# Editing a minibinder against an integrase SAM-like domain

The target is the integrase SAM-like N-terminal domain-containing protein from Rubripirellula lacrimiformis.

Target sequence: MSVELFRQRLSRAQLHPNDLAWMPQWFDEYARLQQDDGEPLKVETSRVLAFLRSLRDRGVPAWQRLQAARAVEWYQALVLRNDEVDFVHFKQKLGELAELEKRARVAVENGGGMPGEGLPGLIDPNEPAAVRKMRARMRVLHHPKSTEQAYVGWLVRFIRHLDDENVDKYGEPEIGQFLTELAVVGEVTAGTQNQALAALLFFFGVTGRLDGTSNGRFSCPHQFEVCPQIRSSDLKPRGRGNGL

Starting binder sequence: MSEEERRSRSFRRAIRLLRHYIERAKEKGDREQLASLKEVIREMRRVGTPSERRELDELLDEIDS

All structures and binding effects described here are computed predictions, not measurements.

## Step 1: Tyr21 to Phe

Changing Tyr21 to Phe in the binder's first helix ranks higher than the starting design. Tyrosine packs against target Leu179 and Leu197; phenylalanine keeps Leu197 and trades Leu179 for Glu172, Ile175 and Leu201. Without its hydroxyl, the ring probably settles more easily into this largely nonpolar patch. This variant becomes the current lead.

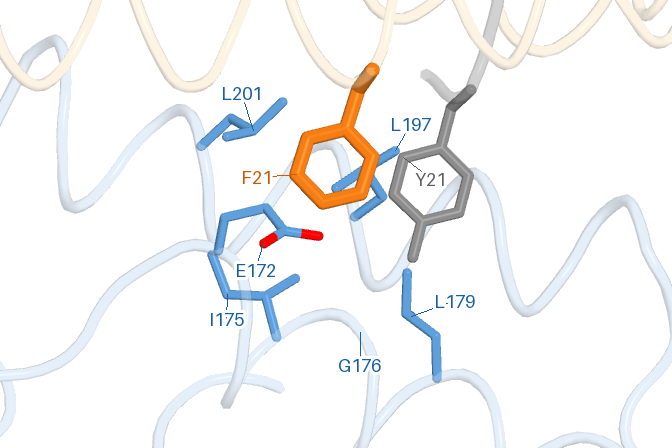
Binder Tyr21 (gray) to Phe (orange), with target residues including Ile175, Leu179, Leu197 and Leu201 (blue). The close-ups each come from a single predicted structure, whose polar contacts are dashed; the description keeps to bonds found in a majority of the models.

## Step 2: Ser36 to Thr

Ser36 to Thr, in the binder's second helix, is predicted to stabilize the complex. Serine only grazes target Asn194 and Ala198, whereas threonine packs against both, suggesting that its extra methyl group fills a small gap. The edit is kept.

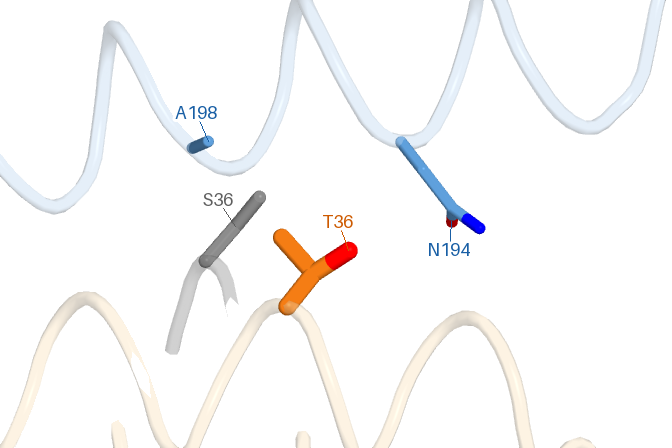
Ser36 to Thr beside target Asn194 and Ala198.

## Step 3: Arg46 to Glu

Arg46 to Glu, further along the second helix, ranks lower than the current lead. Arginine rests against target Leu141 and hydrogen-bonds to its backbone. Glutamate is shorter, cannot donate such a bond and hardly reaches Leu141, which may explain the decline. Arg46 stays.

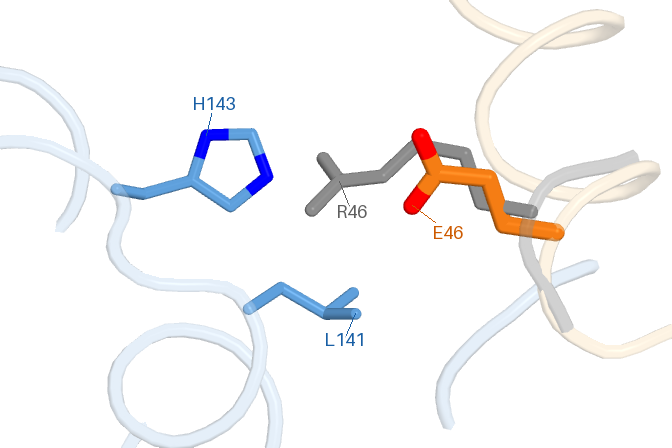
Arg46 to Glu near target Leu141 and His143.

## Step 4: Glu43 to Ala

Replacing second-helix Glu43 with Ala is predicted to be highly damaging. Glutamate hydrogen-bonds to target His143 and packs against Phe202. Alanine does neither and merely brushes Val206, so the edit appears to remove both a polar anchor and useful packing. It is discarded.

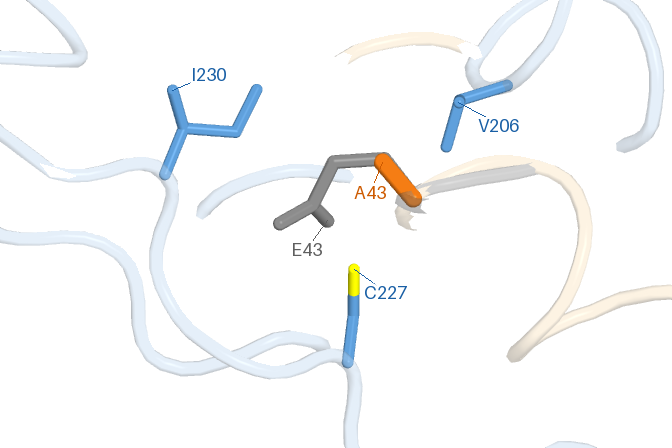
Glu43 to Ala with target Val206, Cys227 and Ile230, the old binder overlaid on the new pose.

## Step 5: Arg46 to Thr

The Arg46 to Thr variant is inferior by the score and is dropped. Threonine makes no lasting contact with the target, giving up arginine's packing and hydrogen bond at target Leu141. Since a neutral replacement fails as well as an acidic one, lost reach is a likelier explanation than negative charge alone.

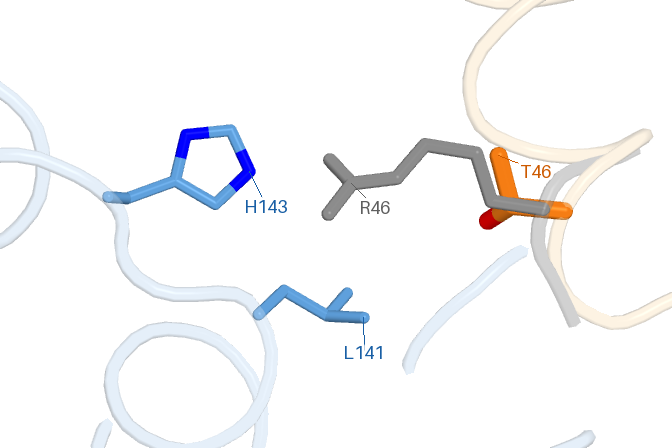
Arg46 to Thr near target Leu141 and His143.

## Step 6: Val40 to Leu

Val40 to Leu, in the second helix, is predicted to destabilize the complex severely. Valine sits against target Ala198 and Leu201. Leucine shifts to Leu201 and Phe202, and binder Arg46 loses its backbone hydrogen bond to the target. The larger side chain may crowd the helices at this point. Val40 remains.

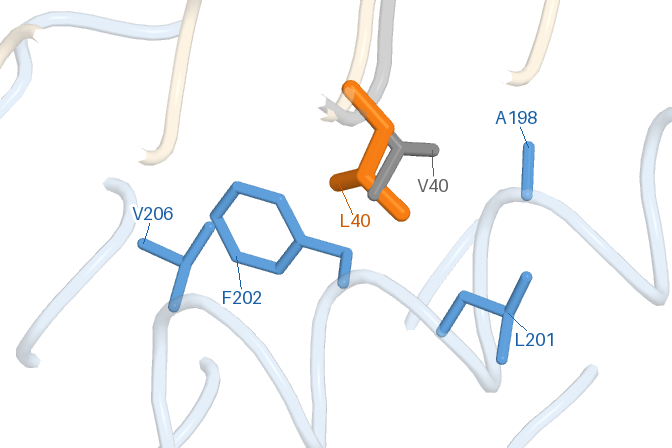
Val40 to Leu among target Ala198, Leu201, Phe202 and Val206.

## Step 7: Val47 to Tyr

With second-helix Val47 changed to Tyr, the design ranks far lower. Both residues pack against target Leu141 and make a backbone hydrogen bond with Arg209. Tyrosine adds contact with Val206, but binder Arg46 again loses its hydrogen bond. The ring may be too bulky here, although the contacts alone do not explain so large a drop. The edit is rejected.

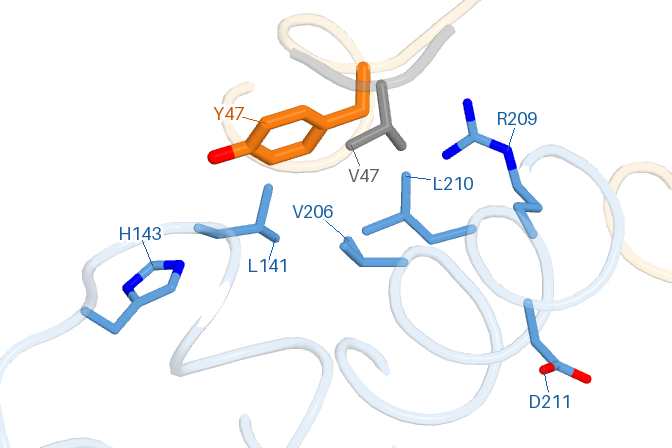
Val47 to Tyr with target Leu141, Val206, Arg209 and Leu210.

## Step 8: Leu17 to Ile

Leu17 to Ile, in the first helix, is predicted to be advantageous. Isoleucine keeps leucine's contacts with target Gly171, Glu172, Leu201 and Phe204 and adds Ile175. The two side chains are equal in size, so the gain plausibly comes from shape, with branching nearer the backbone suiting this surface. Ile17 joins the current lead.

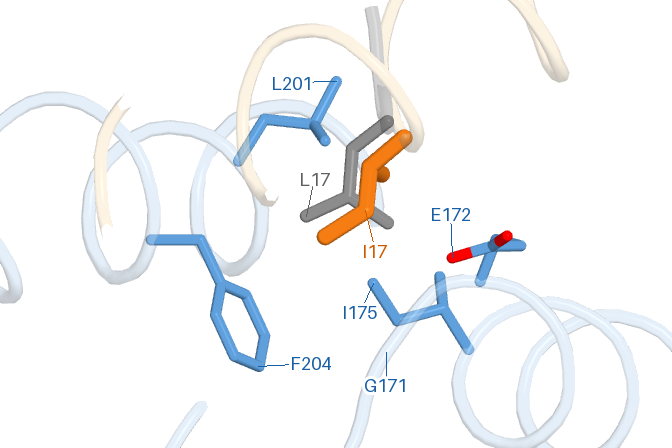
Leu17 to Ile among target Gly171, Glu172, Ile175, Leu201 and Phe204.

## Step 9: Glu43 to Val

Glu43 to Val is predicted to be harmful. Valine packs against target Phe202 and Val206 but cannot hydrogen-bond to His143, and binder Arg46 also loses its bond to Leu141. The penalty is milder than with alanine, suggesting that nonpolar packing partly compensates for the missing polar contact. Glu43 is retained.

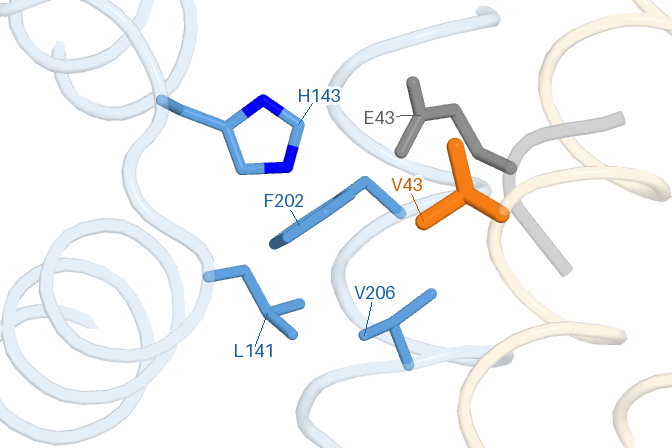
Glu43 to Val with target Leu141, His143, Phe202 and Val206.

## Step 10: Gln33 to Arg

Changing Gln33 to Arg in the second helix gives a design that is superior by the score, and it becomes the current lead. Both residues hydrogen-bond to target Asn194 and pack against Leu197, while arginine gives up packing against Asn194. Its length or positive charge may help, but the contacts do not explain the gain.

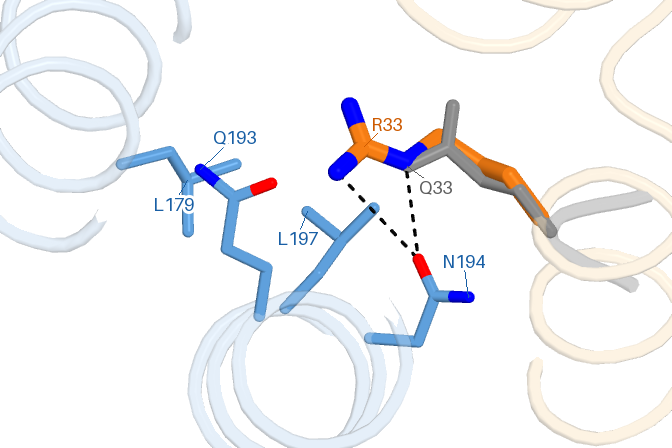
Gln33 to Arg near target Leu179, Gln193, Asn194 and Leu197.

## Step 11: Phe21 to Val

Phe21 to Val ranks far lower and is not kept. In the current lead, the ring lies against target Glu172, Ile175 and Leu197. The valine variant cannot be placed reliably on the target, so its contacts are unknown. Valine is probably too small to span a patch that seems central to holding the binder in position.

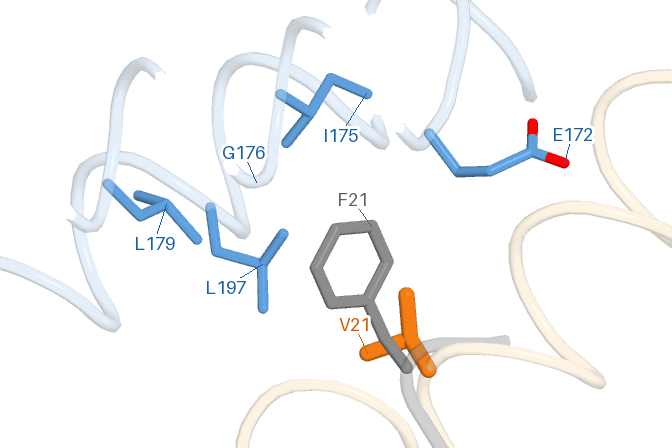
Phe21 to Val with target Glu172, Ile175, Leu179 and Leu197, the variant overlaid on the earlier design's pose.

## Step 12: Lys28 to Gln

Lys28 to Gln, in the first helix, is predicted to be harmless, with about the same rank as the current lead. Neither side chain touches the target consistently, which is likely why removing the charge matters little. Lys28 stays.

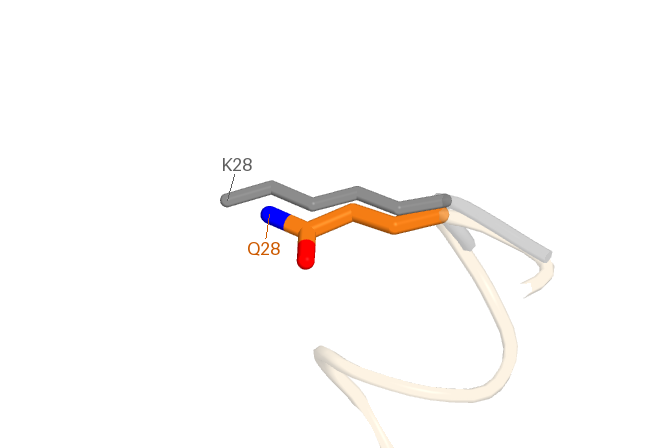
Lys28 to Gln, with no target residue close enough to be drawn.

## Step 13: Ile17 to Val

Shortening Ile17 to Val is predicted to destabilize the complex. Valine keeps target Gly171 and Glu172 and touches Ile175 and Leu201, but loses Phe204, which binder Ala14 now contacts. Binder Met44 also loses a backbone hydrogen bond with target Arg209. Together with the leucine result, this suggests that the site prefers both the size and the branching of isoleucine, which is retained.

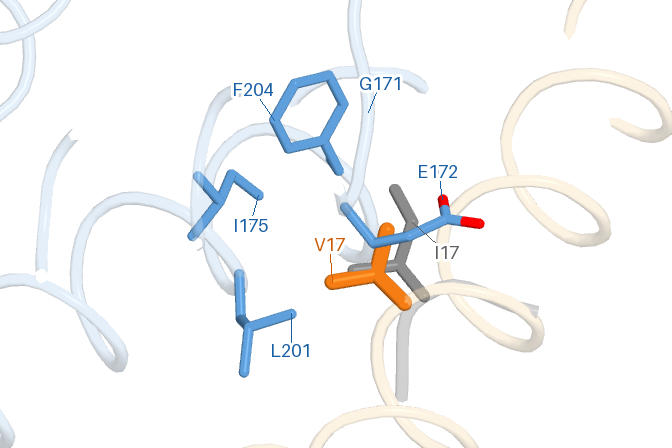
Ile17 to Val among target Gly171, Glu172, Ile175, Leu201 and Phe204.

## Step 14: Val40 to Ser, Val47 to Thr and Glu58 to Ala

Val40 to Ser and Val47 to Thr in the second helix, combined with Glu58 to Ala in the third, are predicted to be helpful. Ser40 keeps target Leu201 but releases Ala198. Thr47 keeps Leu141, exchanges Arg137 and Val206 for Leu210, and hydrogen-bonds to Arg209. Position 58 has no regular target contact either way. Elsewhere, binder Leu18 gains packing against Leu201 and Arg46 loses its hydrogen bond, so that bond is not indispensable.

Threonine offers a hydroxyl in a side chain of about valine's size, which may suit this partly polar site, but no single edit can be credited. All three are carried forward.

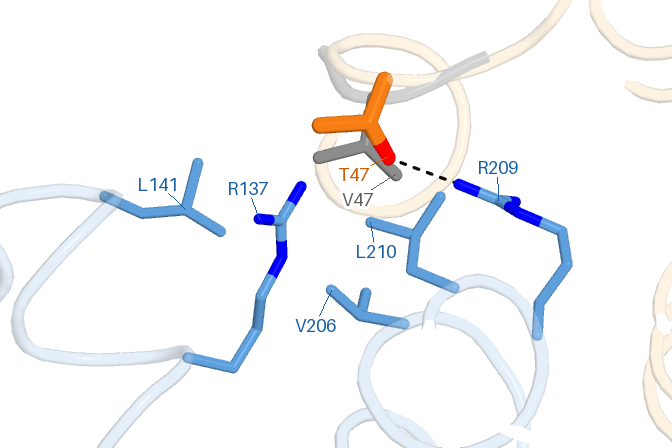
Val47 to Thr with target Arg137, Leu141, Val206, Arg209 and Leu210.

## Step 15: Glu32 to Asp

Glu32 to Asp, in the second helix, is predicted to be tolerated, leaving the rank essentially unchanged. Both acidic residues only skim target Asn194, so their length appears unimportant. Binder Arg46 regains its hydrogen bond without evident benefit. The edit is not adopted.

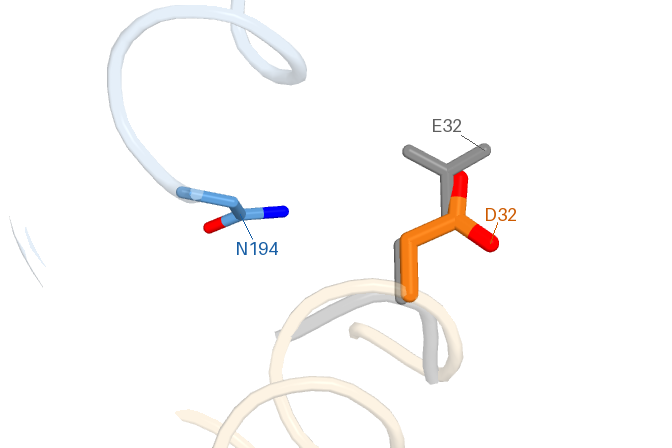
Glu32 to Asp beside target Asn194.

## The final design

The best design is the one from step 14. It carries Ile17, Phe21, Arg33, Thr36, Ser40, Thr47 and Ala58, ranks far higher than the starting binder and has a confidently predicted interface.

Final binder sequence: MSEEERRSRSFRRAIRILRHFIERAKEKGDRERLATLKESIREMRRTGTPSERRELDALLDEIDS

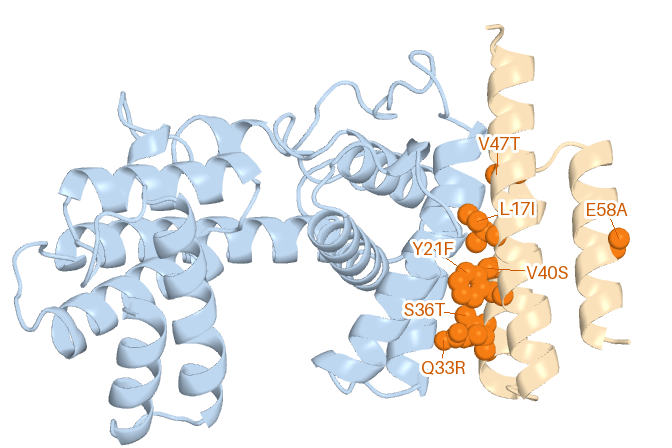
The final complex, with the target in pale blue, the binder in pale orange and side chains that differ from the start as orange spheres.

## What the predictions favor

On the binder's first helix, the predictions favor well-fitted nonpolar side chains against the target surface formed by Ile175, Leu179, Leu197 and Phe204: an aromatic ring without a hydroxyl at position 21, and isoleucine at 17. Valine is disfavored at both.

On the second helix, they favor arginine at 33 and threonine at 36 beside target Asn194, and glutamate at 43 to hydrogen-bond with His143. Arginine is preferred at 46, although its contact with target Leu141 comes and goes. Positions 40 and 47 appear to need compact side chains, with serine and threonine supported only as part of a combined change. Binder Glu52 forms a salt bridge with target Arg209 in both the starting and final models, but is untested.

The predictions argue against adding bulk at 40 or 47, replacing Glu43 with a small nonpolar residue or shortening Arg46. Peripheral positions 28 and 32 are indifferent to the edits tried.